The target was a bacterial DsrE/DsrF-like family protein with the sequence: MNDARTVILHASQNPHDVTRAVNSARHLHAAHPELDVRVIVNGSALDGLLASGAPSAPDGVRVQACAVGLGKRGADADALPRGVETVPGAITTIVEAELAGAVYVRI

The starting binder was a nanobody (VHH) with the sequence: QLQLVESGGGLVQAGGSLRLSCTASGSTDVMGWFRQGPGKEREFVAVISDSGSFIYYVDSVKGRFTISRDNAKNTLYLQMNSLKSEDTAVYYCAAVDEDDEDQFDYWGKGTRVTVSS

Folding the sequences together gives this model.
Amino acid sequence: MNDARTVILHASQNPHDVTRAVNSARHLHAAHPELDVRVIVNGSALDGLLASGAPSAPDGVRVQACAVGLGKRGADADALPRGVETVPGAITTIVEAELAGAVYVRI
Amino acid sequence: QLQLVESGGGLVQAGGSLRLSCTASGSTDVMGWFRQGPGKEREFVAVISDSGSFIYYVDSVKGRFTISRDNAKNTLYLQMNSLKSEDTAVYYCAAVDEDDEDQFDYWGKGTRVTVSS
Repeated sequence: MNDARTVILHASQNPHDVTRAVNSARHLHAAHPELDVRVIVNGSALDGLLASGAPSAPDGVRVQACAVGLGKRGADADALPRGVETVPGAITTIVEAELAGAVYVRI
Repeated sequence: QLQLVESGGGLVQAGGSLRLSCTASGSTDVMGWFRQGPGKEREFVAVISDSGSFIYYVDSVKGRFTISRDNAKNTLYLQMNSLKSEDTAVYYCAAVDEDDEDQFDYWGKGTRVTVSS
């Protein structure tokens, strides 16, 4: 039972927030490889994952897109960048992680 | 208030199949299936968009389970094949309100699936 400390970087408001969050996550993971770094993307920021040139998930970082938001946008699951996962609902996922001790940073 | 009613649960031997249904009392948007096994937290199983254009499964069920929907009947389905003992759970239907973009808002009471060896 390794309870590595989880850090959430939350991109929700603008498509460019995804690029900022992924870059920050890469640097945070490099500086603190023991952290479980998660980029969680919902809302208008999802368009940044669906756009041409969207960032793939860096090694050692989990990039997680809200399935509800993807479904509302009619997204194709094959259109997600390499290594991007989904979570069922971003808000519930963030709340559950914080209750379990995750650190939260809004990008 | 939208109501969701699951059916189709039961006892099945490992390797068998079951089909779950969920009837909604009105139109819905994104829908999904969740499950809760004995002594475990509720976990995501599958999600489908209103049009069916987006479908996603948790890795443990990929290739074995198929989510589908019939919007004319307001019904969501989960075809479960090649069932394993670890699939034993109460299965819950969930739906997103048309005005929500971020979470499942409505939940059924669940239908029990027991997979025996």

The site centered on the target's helix from A67 to R73 and the loop following it, flanked by N42 and the stretch from T86 to T92. It offered small nonpolar side chains, exposed backbone around several glycines, and the positive charges of K72 and R73. Residues are numbered sequentially along each chain, not by an antibody scheme. All structures and effects described here were computed, and none was confirmed by experiment.

The first mutant combined D29F and D102F, and its predicted binding was greatly diminished. In the starting binder, D29 formed a salt bridge with target K72, while D102 hydrogen-bonded to target N42. A phenylalanine side chain can do neither, but the mutant could not be placed reliably on the target, so the cause remained uncertain. The starting design stayed as the baseline.

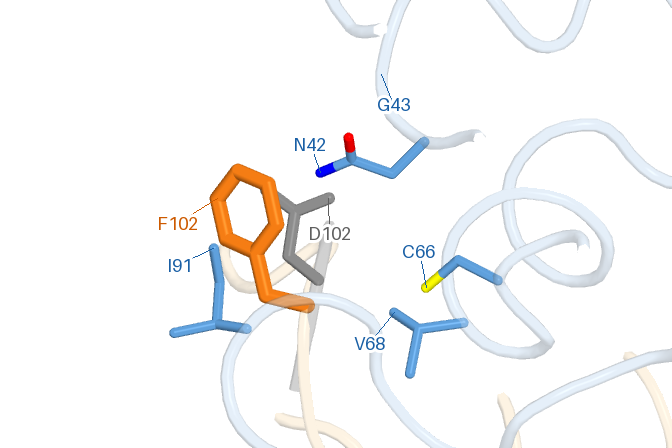
D102F is shown with target N42, V68 and I91, the old side chain in gray, the new one in orange and the target residues in blue. Only one of the repeated predictions is pictured each time, with dashes for its possible hydrogen bonds; the text follows the consensus of the predictions, so the two can differ.

With V30N, recognition of the target was expected to deteriorate. Like valine, the asparagine lay against target G71, and it added hydrogen bonds to the backbone of A67 and V68. These may not have repaid the cost of stripping water from the amide. Valine was kept.

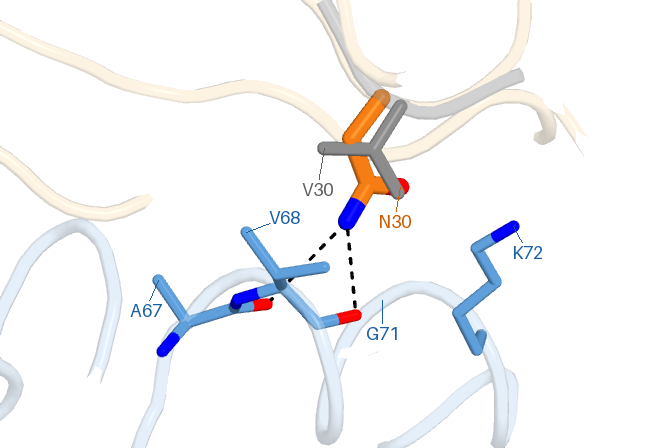
V30N is shown beside target A67, V68, G71 and K72.

Modeling suggested that, upon V47L, the binder gained affinity. Valine had only grazed target A67, whereas the longer leucine rested on both A67 and V68, probably filling a nonpolar gap. Binder Y56 also gained contacts with target A67, T86 and P88, although binder F34 left P88 and D102 lost its backbone hydrogen bond to target A90. This mutant became the baseline.

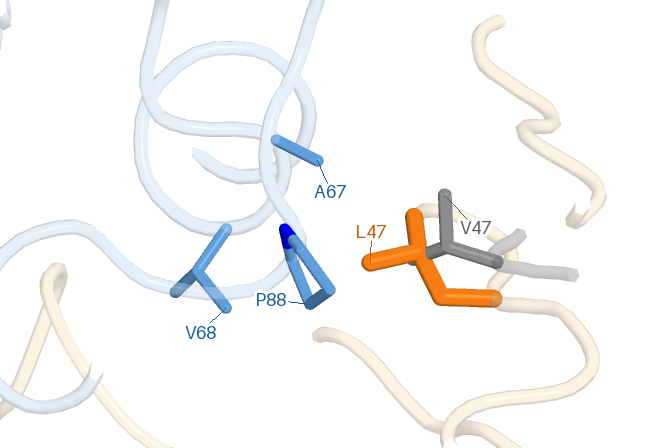
V47L is shown with target A67, V68 and P88.

Pairing D29F with D102Y was computed to be strongly unfavorable. F29 made no stable contact in place of the salt bridge to target K72, and Y102 touched target N42 and I91 without the former hydrogen bond. Binder E101 also lost its backbone bond to target G69. The loss of polar anchors was a plausible cause, though neither replacement could be singled out, and both were discarded.

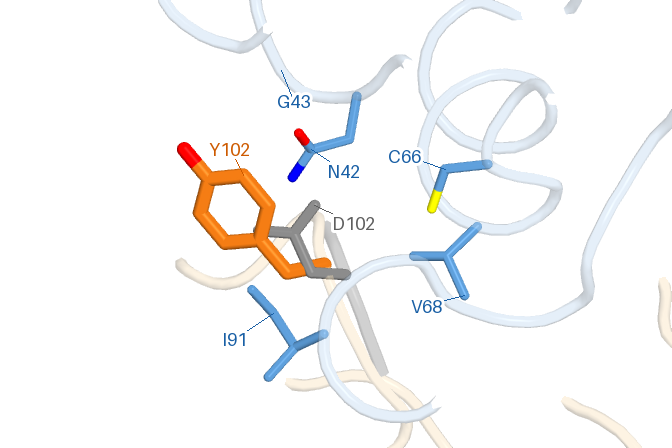
D102Y is shown near target N42, V68 and I91.

The mutant carrying S53G and V96Y performed far worse than the baseline in the predictions. Binder S53 had hydrogen-bonded to the backbone of target G74, and V96 had fitted against target V68 and K72. Glycine removed a hydroxyl and tyrosine may have crowded the helix, but no dependable complex emerged to test either idea. Neither was kept.

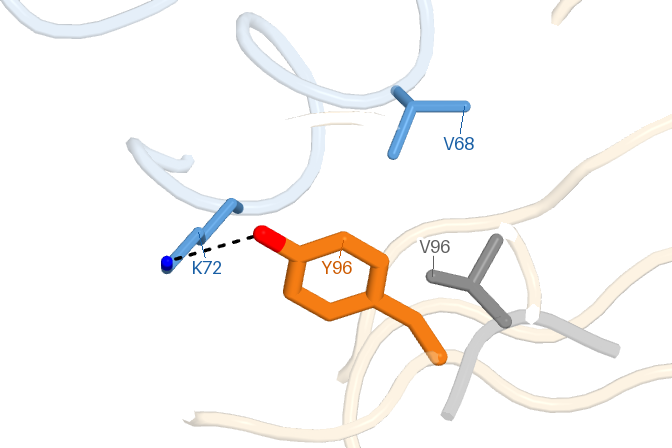
V96Y is shown with target V68 and K72.

S49R was examined next, and it diminished predicted binding. Serine had sat against target G71, whereas arginine reached G74 and the backbone of K72. Despite some new contacts elsewhere, binder V30 lost its hold on target G71, F54 left target A67, and S53 lost its bond to target G74. The long side chain apparently disturbed its neighbors, and serine stayed.

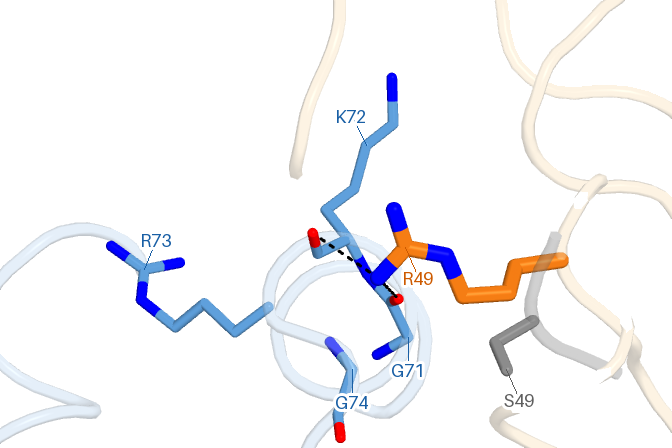
S49R is shown along target G71, K72, R73 and G74.

When V96W and D100Y were made together, modeled recognition deteriorated sharply. In the baseline, binder V96 touched target V68 and K72, and the backbone of D100 hydrogen-bonded to that same lysine. Large rings might not have fitted around it, but the mutant's placement was too uncertain to tell. The baseline was unchanged.

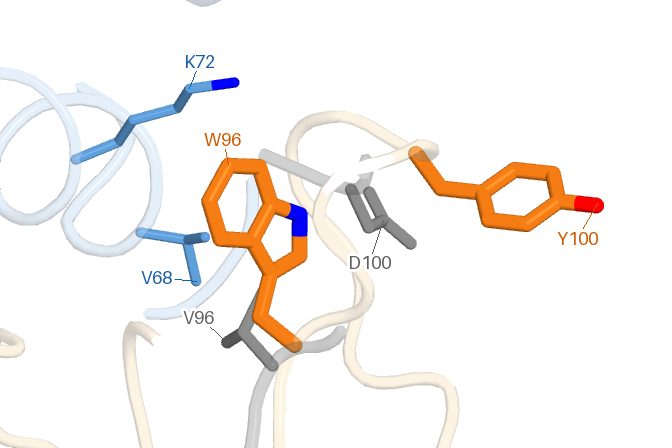
V96W and D100Y are shown with target V68 and K72.

Upon L47V and D102H, the binder was predicted to lose affinity. Histidine preserved the hydrogen bond to target N42 and the contact with I91. Valine, however, withdrew from target A67 and V68, and the other contact changes seen with V47L were reversed. Loss of the leucine was thus a likely explanation, although a cost from histidine could not be excluded. L47 and D102 were retained.

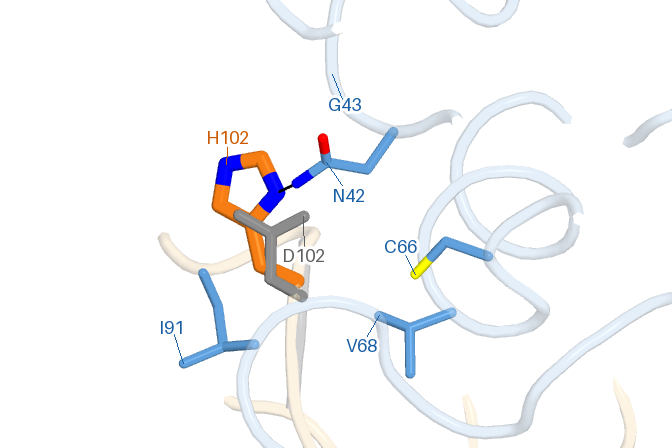
D102H is shown with target N42, G43 and I91.

The combination of D99E and F104V was highly unfavorable in the calculations and yielded no trustworthy binding geometry. Binder D99 had scarcely reached target K72, while F104 had covered target V68. Shrinking the aromatic side chain may have opened a nonpolar gap, but its effect was not separated from that of D99E. Both were dropped.

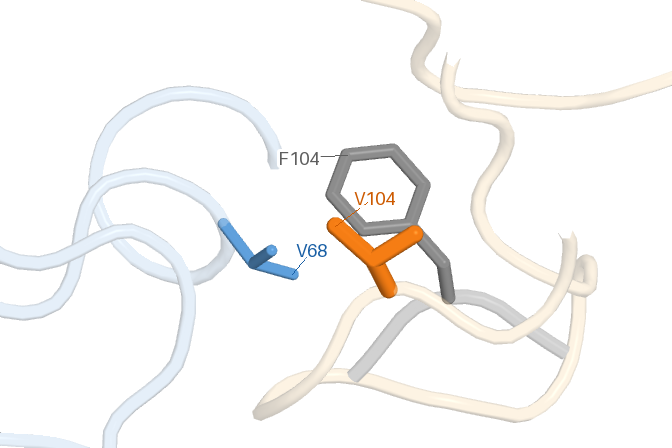
F104V is shown next to target V68.

Against the target, the Y56D mutant was predicted to perform better than the baseline. Tyrosine had spread over target A67, T86 and P88, while the compact aspartate touched T86 and kept a hydrogen bond to it. Binder D102 regained its backbone bond to target A90, and S53 lost its bond to target G74. Removing the ring may have let the binder settle differently, though the contacts alone did not explain the gain. Y56D joined the baseline.

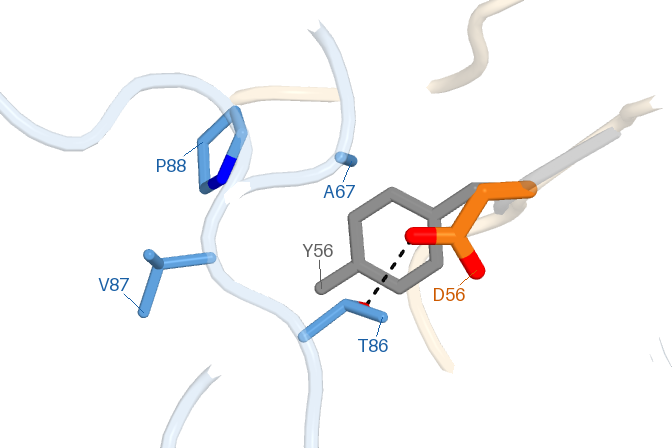
Y56D is shown with target A67, T86, V87 and P88.

The next mutant carried S49N and E98Q, which together enhanced predicted binding. Asparagine stayed against target G71 and added a hydrogen bond to its backbone, which is accessible because glycine has no side chain. Binder position 98 bonded to target K72 through its main chain both before and after, so that contact needed no negative side chain. Neither replacement was tested alone, and both were carried forward.

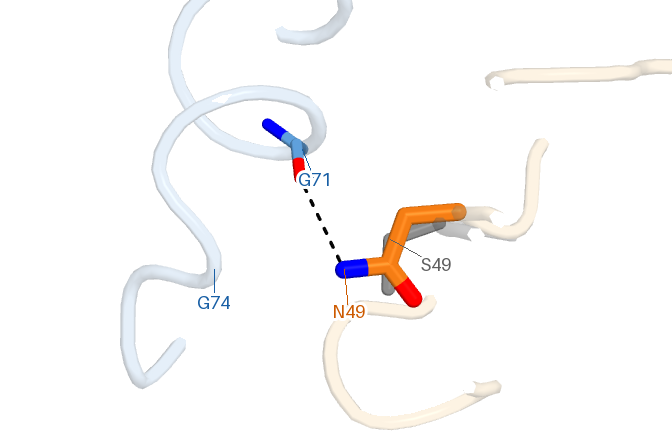
S49N is shown beside target G71 and G74.

With V30Y and D102H in place, recognition was expected to deteriorate severely. Binder V30 had nestled against target G71 and K72, where a tyrosine might have lacked room, and D102 had bonded to target N42 and the backbone of A90 and I91. Without a reliable model of the mutant complex, the loss could not be assigned to either replacement. The pair was set aside.

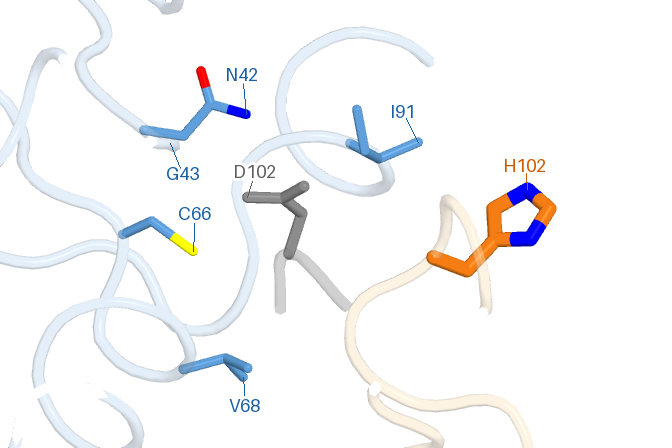
D102H is shown overlaid on the baseline complex, near target N42, V68 and I91.

Modeling indicated that D29W cost the binder affinity. Tryptophan still leaned on target K72 but could not form the salt bridge, and binder V96 lost contact with the same lysine. This single replacement suggested that the charge at position 29 mattered more than added surface, and aspartate remained.

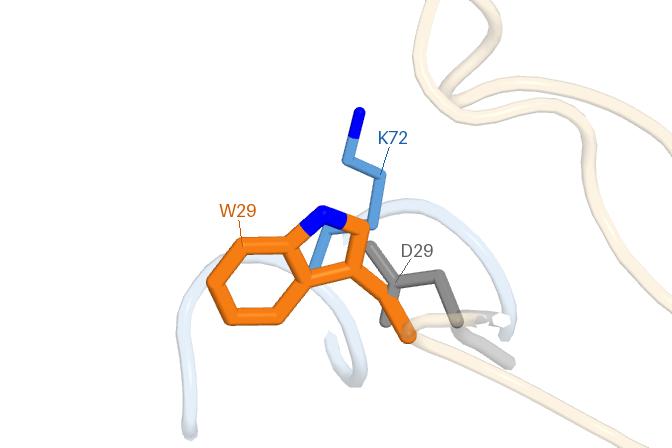
D29W is shown with target K72.

D56K had essentially no computed effect. Aspartate had hydrogen-bonded to target T86, whereas lysine simply lay against it. Since opposite charges served about equally, the earlier gain at this position probably owed more to removing tyrosine than to adding a negative charge. The baseline kept D56.

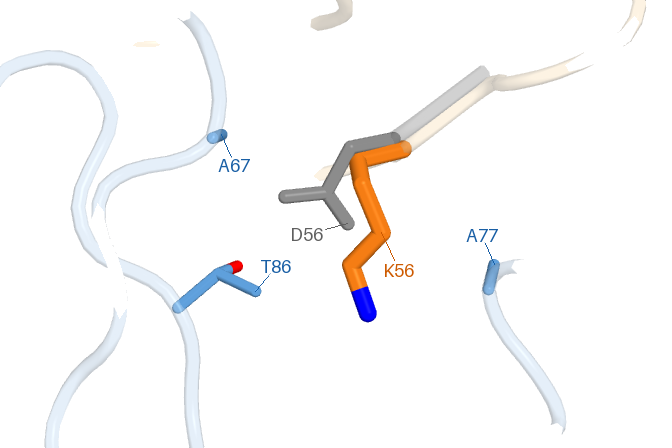
D56K is shown with target A67, A77 and T86.

The mutant bearing N49S and Q103F outperformed the baseline in the predictions and replaced it. Phenylalanine, like glutamine, contacted target I91, but offered a nonpolar face that plausibly suited it better. Serine gave up the hydrogen bond to target G71 while staying against it. Binder L47 recovered contact with target V68 and S53 its bond to target G74, while D102 lost its backbone bonds to target A90 and I91. The gain could be credited only to the pair.

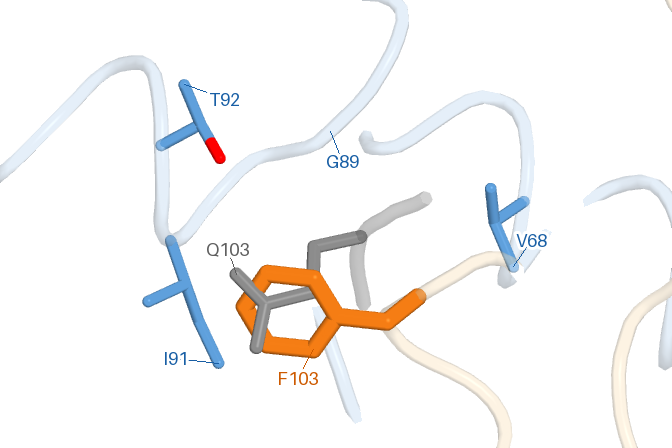
Q103F is shown among target V68, G89, I91 and T92.

F54H and F103Y were examined together, and they greatly diminished predicted binding. Binder F54 had covered target A67, L70, G71 and A75. Histidine hydrogen-bonded to the backbone of A75 but kept close packing only with L70 and G71, while Y103 still met target I91. Reduced nonpolar coverage at position 54 was the more visible explanation, though the added hydroxyl at 103 might also have contributed. Neither was adopted.

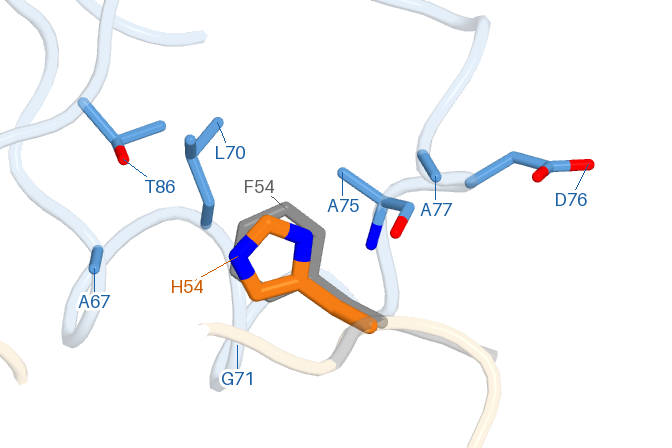
F54H is shown with target A67, L70, G71 and A75.

The best design overall carried V47L, Y56D, E98Q and Q103F, with position 49 restored to serine. It ranked far above the start, and its interface was predicted with confidence. Its sequence was: QLQLVESGGGLVQAGGSLRLSCTASGSTDVMGWFRQGPGKEREFVALISDSGSFIDYVDSVKGRFTISRDNAKNTLYLQMNSLKSEDTAVYYCAAVDQDDEDFFDYWGKGTRVTVSS

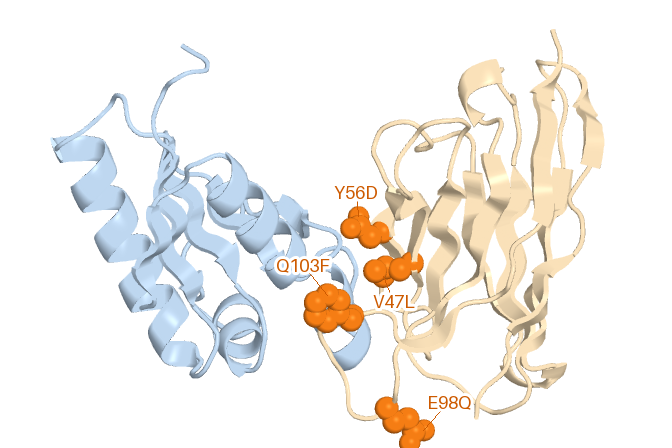
The whole final complex is shown with the target in pale blue, the binder in pale orange and the side chains that differ from the start as orange spheres.

The predictions favored a binder that covered the target's helix and its surroundings with well-fitted nonpolar side chains. Leucine at binder position 47, against target A67 and V68, had the clearest support, and valine was preferred to asparagine at 30. Phenylalanines at 54, 103 and 104 and valine at 96 completed this surface, although their evidence came only from paired replacements.

Around that surface, the favored design held target K72 with an aspartate at 29 and the backbone of binder residues 97, 98 and 100, and paired E101 with target R73. It used small polar side chains at 49 and 53 near target G71 and G74, and an aspartate at 102 against target N42. Position 56 accepted either aspartate or lysine in place of tyrosine. The predictions argued against losing the charge at 29 or placing arginine at 49 and, less directly, against aromatic rings at 30, 96, 100 and 102. A new hydrogen bond was not in itself enough to improve predicted binding.